The target, a gammaproteobacterial hydroxymyristoyl-ACP dehydratase (possibly just one domain of it): MHTHRSPAPMPPIADLLPHNAPMVLVDSIIRWDEQSIHCQSRSHLQRDNPLRDAGMLSVFAGVEYAAQAMAAHARLLLSDTTDARPRKGFIAVASKLAAHVDTLDSIAGSLHIEARMLAHNADSSLYAFTLSTGDQTLLTGQLTAVTISDEGADL

The starting binder, a 124-residue nanobody: QVQLVESGGGLVQPGGSLRLSCAASGFTSSIALVAWFRQAPGKEREGVSWLFTGGGITTYVDSVKDRFTISRHNANNTVYLQMNMLKPEDTAIYYCAASQASVVFKGADQYAYWGQGTQVTVSS

In silico complex, binder last:
């Protein structure tokens, strides 16, 4: 069994995400451990959300929320080890998506992003994720993080 | 109004080359990812290559790796697909797709922006 960490201060999520990433969409980390992370956000309510098009925010924008949660989790795992080497970035590849709504526009409450690592090796990690609001599931799927090399990532 | 316009398709012999272009206009926010998809007769539309506009990272499906190169001309918002060593199985309608998200979707259903397609025929 795996226990949750008891962090004294939680770093701002923007500090955990890549410097050149798109606008930070996830607001904060609620909890994490060695296998999972739970984040929340209200950025879907912002008119200037960068994933909004013609006033509409697709439910598949939720995949970017999940990718940011996964990136933050990977960063937290590194800071908890003795590995001082700079980490290369990664490419996120989505799979097994199941949408339960078409858009996030009618969602008035906070978004919750839960991601759990299912498998990993030296070059990649596989996460399952759920995007939800209250008791309502909005989107589920998987994300594969593939380490960037000088020649790009293999798919 | 968002537009993607492909060009550069045609008829070519096996072993030949073609260069496809995808010109993008009308976006109000940055495009994070441009992709090429293709659809062969009787098959579903499948992803071929992806370019992340931030940083220029590229990736490819195995079947075209080392033969196809995706690239971008920053000055005119044009993305290219250089296709070398073409084979009959590369025959398809090629589509440009774009996303404001920085995540690769291998399936077509998650892309909102598409061009009209350009035919590539590889025949002896």
């Amino acid at each position: 069994m795996h226990t949750h960490r008891s962090p004294a201060p939680m770093p701002p999520i923007a500090d955990l995400l890549p410097h050149n990433a798109p606008m930070v969409l996830v607001d904060s980390i609620i909890r994490w451990d060695e296998q999972s992370i739970h984040c929340q956000s209200r950025s879907h309510l912002q008119r200037d959300n960068p994933l909004r098009d013609a006033g509409m925010l697709s439910v598949f924008a939720g995949v970017e929320y999940a990718a940011q949660a996964m990136a933050a989790h990977a960063r937290l795992l590194l800071s908890d080890t003795t590995d001082a080497r700079p980490r290369k970035g990664f490419i996120a590849v989505a799979s097994k998506l199941a949408a339960h709504v078409d858009t996030l526009d009618s969602i008035a409450g906070s978004l919750h992003i839960e991601a759990r690592m299912l498998a990993h090796n030296a070059d990649s990690s596989l996460y399952a994720f759920t995007l939800s609001t209250g008791d309502q599931t909005l989107l589920t799927g998987q994300l594969t993080a593939v380490t960037i090399s000088d020649e790009g990532a293999d798919l | 109004q968002v537009q993607l316009v492909e060009s550069g398709g045609g008829l070519v012999q096996p072993g030949g080359s073609l260069r496809l272009s995808c010109a993008a206009s009308g976006f109000t926010s940055s495009i994070a990812l441009v992709a090429w998809f293709r659809q062969a007769p009787g098959k579903e539309r499948e992803g071929v290559s992806w370019l992340f506009t931030g940083g220029g990272i590229t990736t490819y499906v195995d079947s075209v790796k080392d033969r196809f190169t995706i690239s971008r001309h920053n000055a005119n918002n044009t993305v290219y697909l250089q296709m070398n060593m073409l084979k009959p199985e590369d025959t398809a309608i090629y589509y440009c797709a774009a996303s404001q998200a920085s995540v690769v979707f291998k399936g077509a259903d998650q892309y909102a922006y598409w061009g009209q397609g350009t035919q590539v025929t590889v025949s002896s």

Residues are numbered sequentially along each chain, so the nanobody's positions do not follow an antibody numbering scheme. Every structure here is a model, and every verdict on binding is computed from one rather than measured.

The site on the target combines a strand running from Ile91 to Ala94, a helical patch with Phe60, Val63 and Glu64, and loops carrying Pro50 to Asp53, Leu97 and Ile148. The nanobody meets it mostly with CDR3. Its Val104 pairs backbone to backbone with the target's strand, Val103 and Phe105 rest against hydrophobic side chains, Ser102 hydrogen-bonds to the target's Glu64, and Tyr113 does the same with Asp53. From CDR2, Phe52 and Ile57 lean on the target's Ile91.

Each round makes a change to the best design so far, called the reference, and compares the two. The starting binder is the first reference.

## Round 1: Ser30→Arg

If the binder undergoes Ser30→Arg, its complex with the target is predicted to form about as readily as before. Ser30, in CDR1, has no lasting contact with the target, while the longer arginine reaches across and hydrogen-bonds to the backbone of the target's Arg52. An exposed hydrogen bond often earns little, because water serves both partners nearly as well, and that may be the case here. The reference keeps serine.

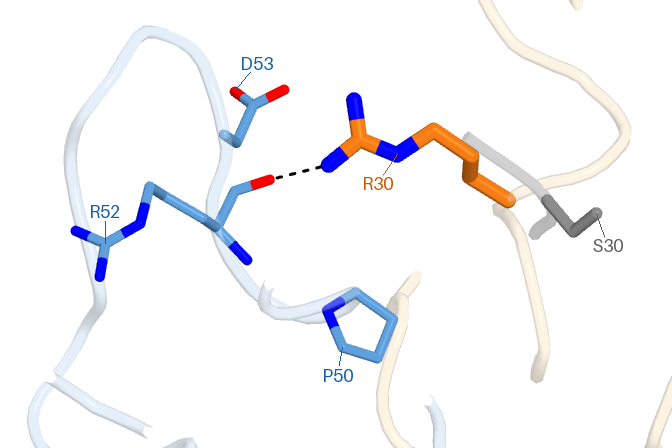
Ser30→Arg beside the target's Pro50, Arg52 and Asp53, with the old side chain in gray, the new one in orange and target residues in blue. In every panel, a dashed line is a polar contact in that particular model; the text counts only contacts that most of the models share.

## Round 2: Lys106→Met

The predicted consequence of Lys106→Met for complex formation is a large loss. Lys106, in CDR3, lies against the target's Val93. Methionine offers a similarly long, flexible chain without the charge, which sounds suitable next to a valine, yet the model can no longer place the binder reliably. The contact with Val93 does not explain so steep a drop. Lysine stays.

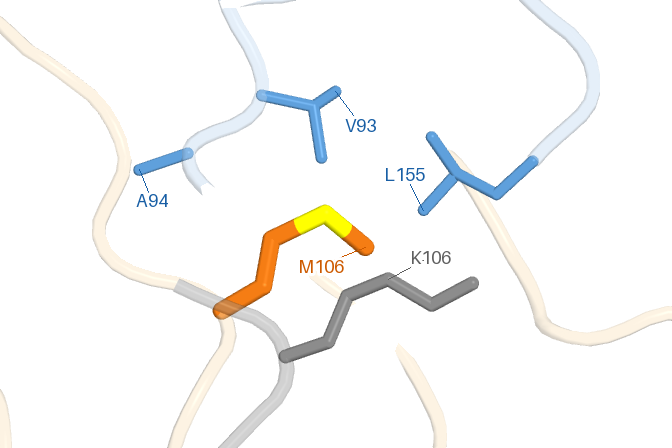
Lys106→Met, laid onto the earlier design's pose, near the target's Val93, Ala94 and Leu155.

## Round 3: Lys106→Leu

My read on Lys106→Leu is a large loss in predicted affinity. Leucine puts a shorter, branched hydrocarbon where lysine meets the target's Val93, and again no dependable binding arrangement emerges. Two differently shaped hydrophobic residues fare alike, which suggests that lysine's charged, water-friendly tip matters, although no charged partner for it shows up on the target. The change is dropped.

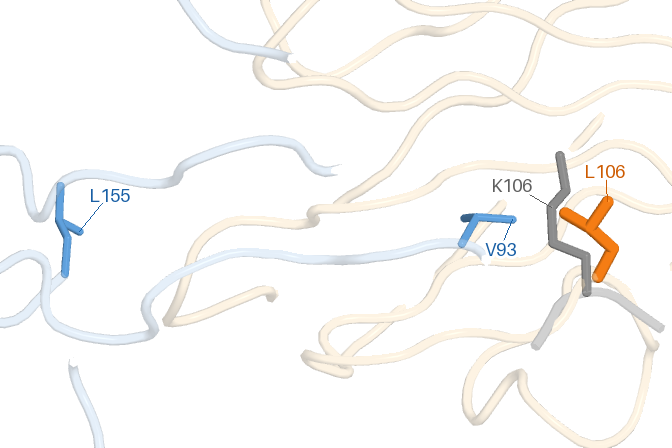
Lys106→Leu with the target's Val93 and Leu155.

## Round 4: Phe52→Tyr

The binder is altered by Phe52→Tyr, and its modeled grip on the target loosens. The CDR2 phenylalanine presses its ring against the target's Ile91. Tyrosine adds only a hydroxyl, but the position of the binder becomes uncertain. One possibility is that the hydroxyl lands where it cannot find a hydrogen-bond partner to replace the water it sheds. Phenylalanine remains.

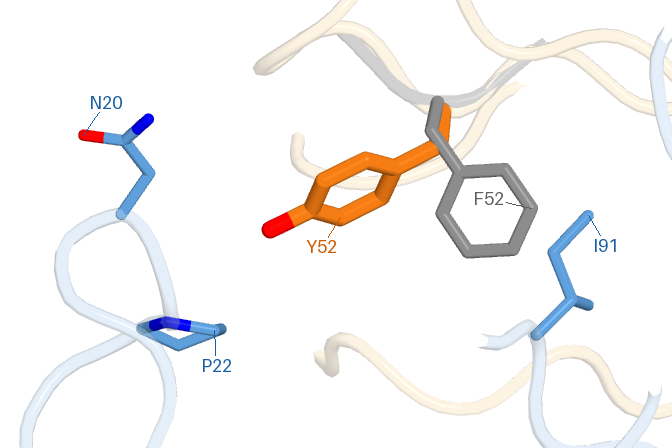
Phe52→Tyr, superimposed on the earlier design's pose, with the target's Asn20, Pro22 and Ile91.

## Round 5: Thr59→Ile

Set against the reference, the Thr59→Ile variant is predicted to bind worse. Thr59, in CDR2, only grazes Asp154 and Leu155 at the end of the target chain. Isoleucine makes fuller contact, settling against Ile91 and Leu155. That looks like a good hydrophobic match, so the contacts do not account for the loss, and they show that touching more of the target is no guarantee of a better design. Threonine is retained.

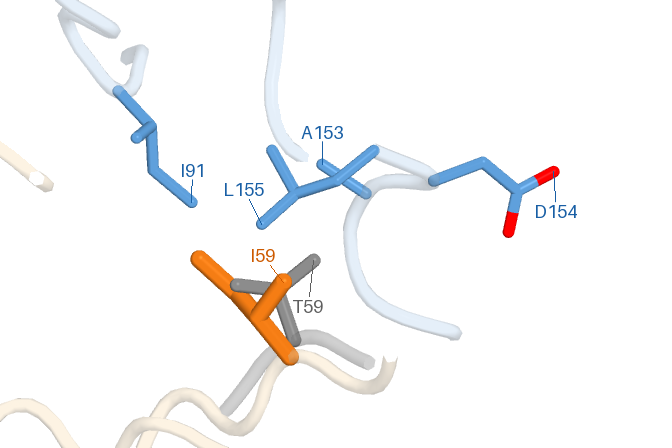
Thr59→Ile among the target's Ile91, Ala153, Asp154 and Leu155.

## Round 6: Phe105→His

Phe105→His is likely to be detrimental to binding, according to the prediction. The binder's Phe105 sits against the target's Val63, Ala94 and Leu97, all nonpolar. Histidine keeps a flat ring but brings nitrogens that need hydrogen bonds, and the model loses confidence in the complex. Those target side chains have nothing to offer a polar ring, which plausibly explains the result. The reference is unchanged.

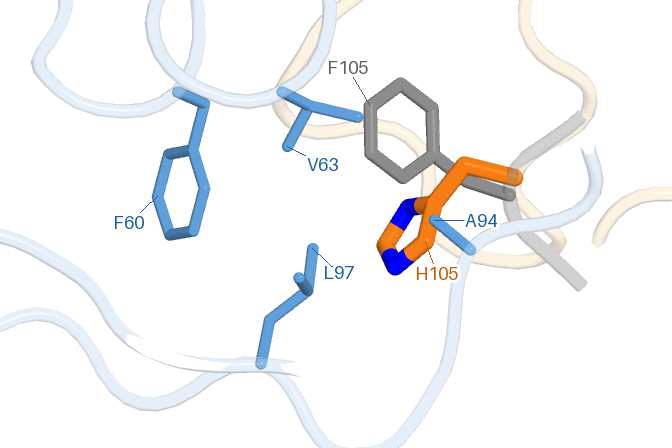
Phe105→His with the target's Phe60, Val63, Ala94 and Leu97.

## Round 7: Gln100→Asn

With Gln100→Asn, the complex is expected to form about as readily as with the reference. Gln100, in CDR3, brushes the target's loop at Pro50, Leu51 and Arg52. Asparagine carries the same amide on a chain one carbon shorter and rests against Leu51. The chemistry hardly differs, and either length seems acceptable. With nothing gained, glutamine stays.

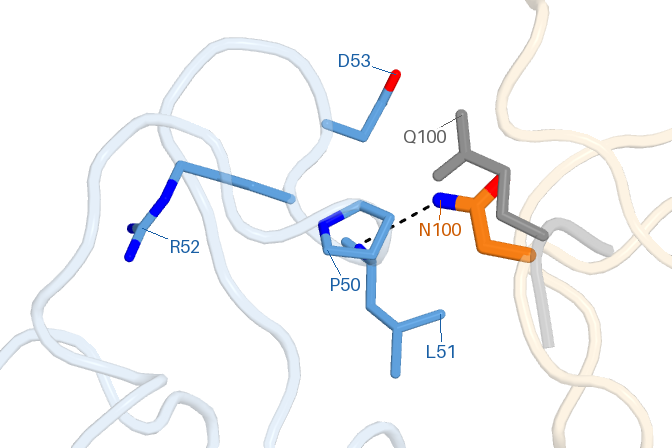
Gln100→Asn alongside the target's loop from Pro50 to Asp53.

## Round 8: Val103→Ile

For Val103→Ile, the computed effect on complex formation is a loss. The binder's Val103 fits between the target's helix and strand, touching Val63, Glu64 and Ala92. Isoleucine is just one carbon larger, yet it leaves the binder without a well-defined placement. The likely reading is that this space suits valine's shape closely and has little room to spare. Valine is kept.

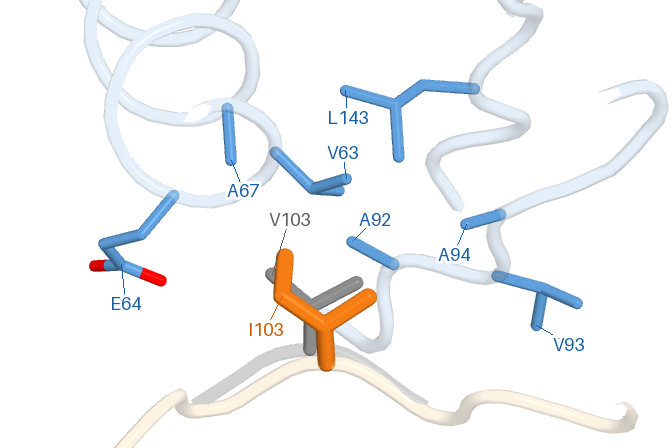
Val103→Ile surrounded by target residues including Val63, Glu64, Ala67, Ala92 and Leu143.

## Round 9: Val104→Met

Going by the model, Val104→Met probably costs affinity. Val104 forms the backbone hydrogen bonds with the target's Ala92 and Ala94, while its side chain lies on Val93. With methionine, no convincing complex is found. Methionine has the same backbone groups, but residues that branch close to the backbone, as valine does, favor an extended strand shape, and losing that bias may weaken the pairing. The change is discarded.

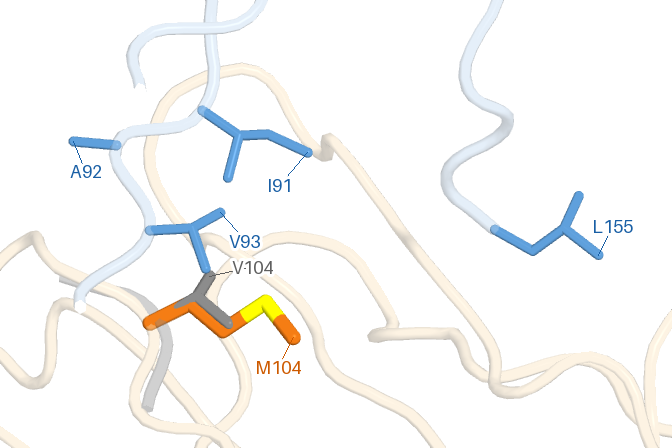
Val104→Met next to the target's Ile91, Ala92, Val93 and Leu155.

## Round 10: Tyr113→Phe

Tyr113→Phe loosens the binder's predicted hold on the target. Tyr113, late in CDR3, both rests against the target's Asp53 and hydrogen-bonds to it. Phenylalanine keeps the ring but lacks the hydroxyl, and the model becomes unsure where the binder sits. In this version of the binder, the hydrogen bond appears to help secure the complex. Tyrosine remains.

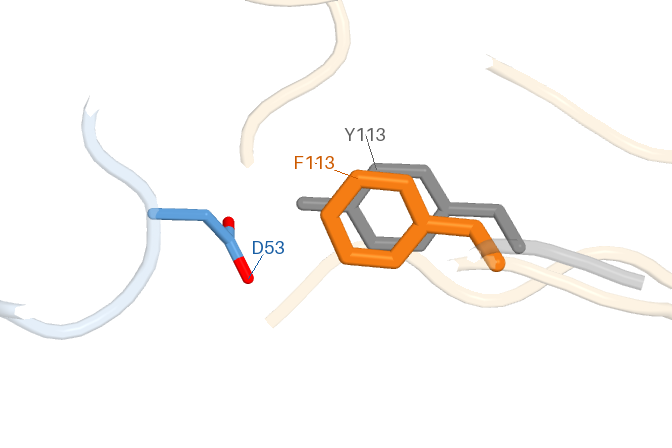
Tyr113→Phe facing the target's Asp53.

## Round 11: Ala101→Val

Compared with the reference, the Ala101→Val variant is predicted to bind better. Ala101, in CDR3, touches the target's Glu64, and valine keeps that contact with a bulkier side chain. Next door, the binder's Gln100 now settles against the target's Leu51. Valine may fill space that alanine leaves open, or steady the loop just ahead of the segment that pairs with the target. This variant becomes the reference, and Val101 is carried forward.

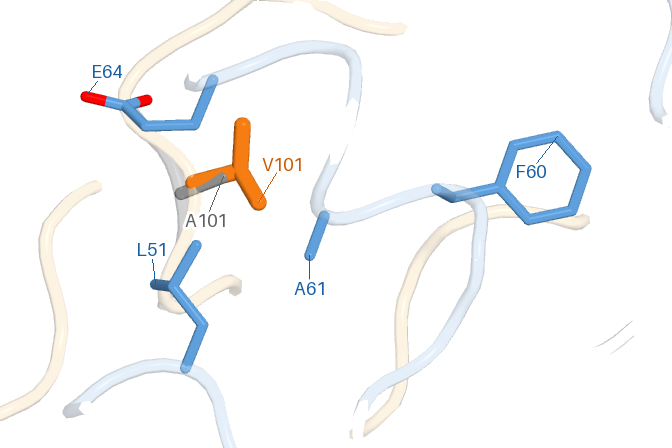
Ala101→Val with the target's Leu51, Phe60, Ala61 and Glu64.

## Round 12: Ile57→Leu

Ile57→Leu is expected to be neutral for binding. In the current reference, this CDR2 residue leans on the target's Ile148, and leucine does the same. Elsewhere, the binder's Gln100 picks up contact with the target's Asp53 and its Lys106 with Val93, to no net benefit. The position seems indifferent to where the side chain branches. Isoleucine stays.

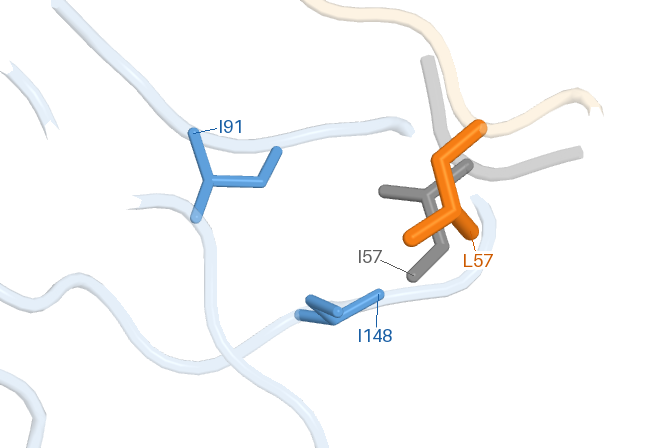
Ile57→Leu near the target's Ile91 and Ile148.

## Round 13: Phe52→Trp

If the binder takes on Phe52→Trp, the modeled complex forms about as readily as the reference's. Tryptophan covers the target's Ile91 just as phenylalanine does. Since this larger ring is tolerated, tyrosine's earlier loss may have more to do with its hydroxyl than its size, though that comparison predates Val101. Phenylalanine is retained.

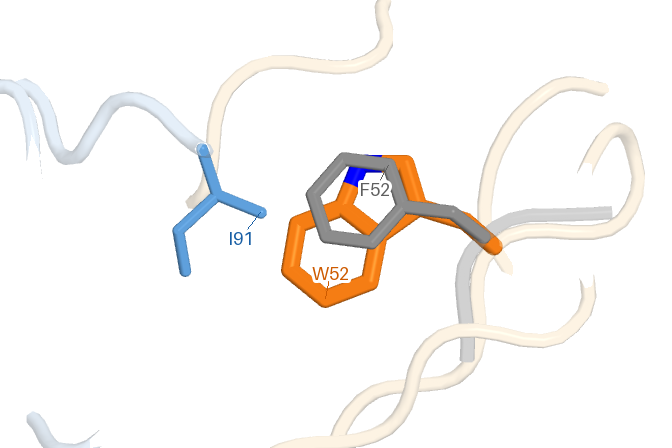
Phe52→Trp against the target's Ile91.

## Round 14: Val103→Pro

Val103→Pro comes with a large predicted loss in complex formation. In this reference, Val103 nestles against the target's Val63, Ala92, Val93 and Ala94. With proline, the model cannot settle on a bound position. Proline's ring changes the side chain's shape, removes the backbone NH and restricts the chain right beside the strand pairing at Val104. Together with the isoleucine result, this suggests a position with strict geometric demands. Valine stays.

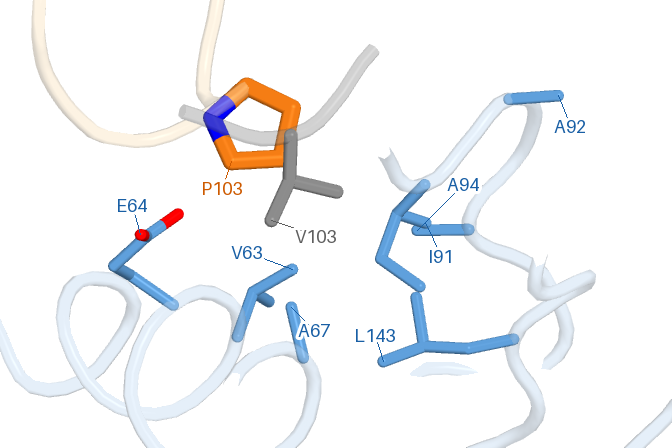
Val103→Pro amid target residues including Val63, Glu64, Ala67, Ala92 and Ala94.

## Round 15: Tyr113→Phe

My read on Tyr113→Phe, now made with Val101 present, is probably no real difference in predicted affinity. The hydrogen bond to the target's Asp53 is gone, but the ring still lies against that residue. The same change was a loss in round 10, so Val101 may secure the interface well enough to make the hydroxyl dispensable. A verdict on a change belongs to the design it is tested in. The reference keeps tyrosine.

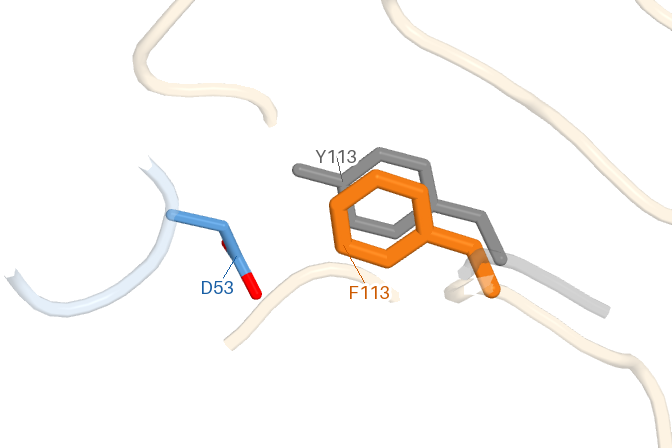
Tyr113→Phe beside the target's Asp53.

## Round 16: Tyr113→Leu

When the binder is altered by Tyr113→Leu, its computed grip weakens. Leucine gives up both the hydrogen bond and the ring's contact with the target's Asp53, and makes no consistent contact in their place. Since phenylalanine is tolerated in this same reference, the reach and flat face of an aromatic ring appear to be what counts. The change is dropped.

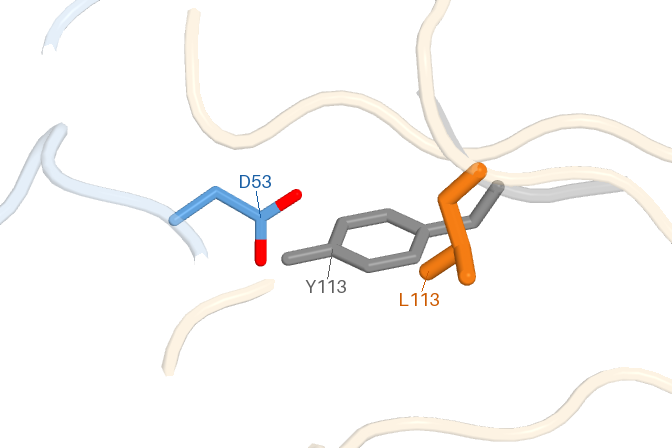
Tyr113→Leu with the target's Asp53.

## Round 17: Phe105→Leu

Measured against the reference in the model, the Phe105→Leu variant is predicted to bind far better. Phenylalanine touches the target's Val63, Ala94 and Leu97, whereas leucine holds on to Val63 alone. Over in CDR2, the binder's Ile57 regains contact with the target's Ile91. A shorter list of neighbors at position 105 does not itself explain the gain, but the smaller side chain may let the whole nanobody seat more comfortably. Unlike histidine, leucine sheds bulk while staying nonpolar. This variant becomes the reference, carrying Val101 and Leu105.

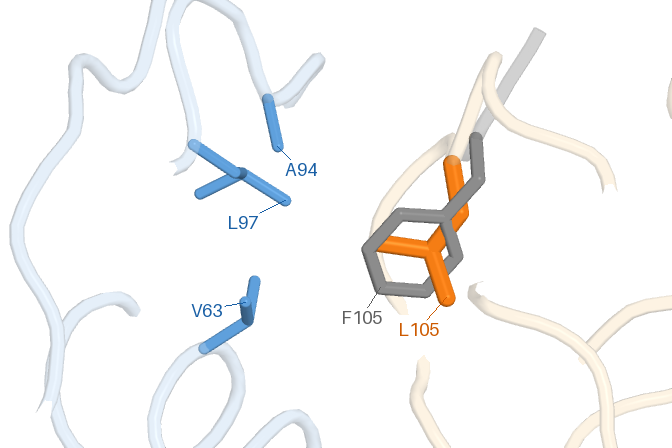
Phe105→Leu with the target's Val63, Ala94 and Leu97.

## Round 18: Lys106→Tyr

Relative to the new reference, Lys106→Tyr is predicted to be detrimental to binding. Lysine now only skims the target's Val93, and tyrosine makes firmer contact with it, so the contacts again fail to explain the loss. Methionine, leucine and tyrosine all remove the positive charge, which points to a role for it, perhaps in keeping this part of the loop turned toward water. Lysine stays.

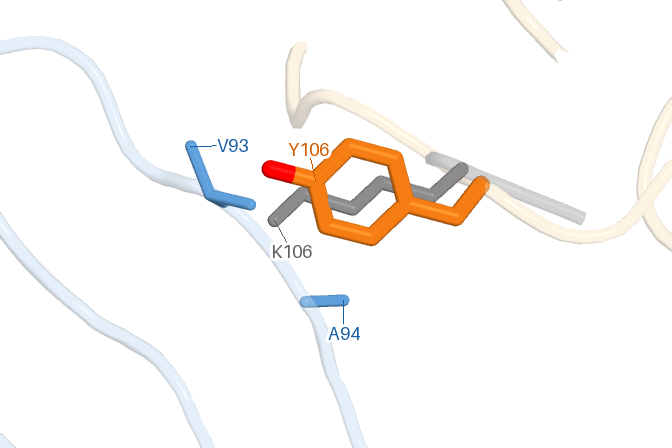
Lys106→Tyr near the target's Val93 and Ala94.

## What this target wants

The best design overall is the round 17 variant, with Ala101→Val and Phe105→Leu. It is predicted to bind far better than the starting nanobody, and its interface is modeled with confidence.

Its sequence: QVQLVESGGGLVQPGGSLRLSCAASGFTSSIALVAWFRQAPGKEREGVSWLFTGGGITTYVDSVKDRFTISRHNANNTVYLQMNMLKPEDTAIYYCAASQVSVVLKGADQYAYWGQGTQVTVSS

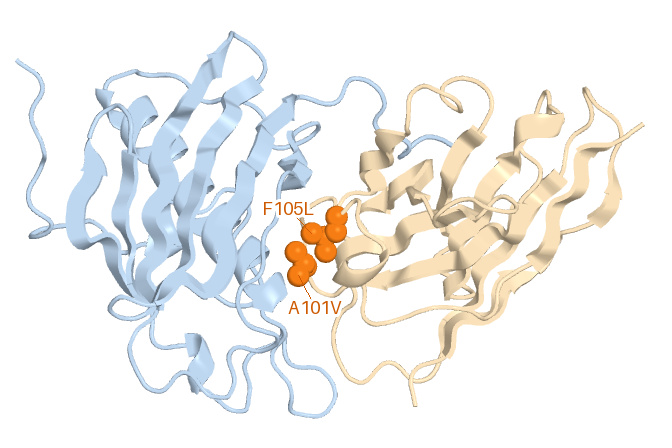
The whole final complex, with the target in pale blue, the binder in pale orange and the side chains that differ from the start as orange spheres.

The predictions favor a CDR3 that pairs with the target's strand and sets compact hydrophobic side chains against its helix. The binder's Val104 supplies the backbone hydrogen bonds to the target's Ala92 and Ala94, while Val101, Val103 and Leu105 gather around the target's Val63. Valine is preferred over alanine at 101, over isoleucine and proline at 103, and over methionine at 104. At 105, the preference is for a nonpolar residue smaller than phenylalanine.

Polar contacts flank that core. The binder's Ser102, never varied here, hydrogen-bonds to the target's Glu64, and in the final model Gln100 hydrogen-bonds to the backbone of the target's Pro50 and Arg52. Position 113 is best kept aromatic against the target's Asp53, with tyrosine the safer choice across designs. In CDR2, the target's Ile91 and Ile148 are well served by phenylalanine or tryptophan at 52 and isoleucine or leucine at 57.

The predictions argue against extra bulk or proline at 103, histidine at 105, tyrosine at 52, isoleucine at 59, and trading Lys106 for a hydrophobic or aromatic residue. They also give no reason to chase contacts for their own sake: the added ones at 30, 59 and 106 bring no predicted benefit, while the largest predicted gain comes from a side chain that touches less of the target.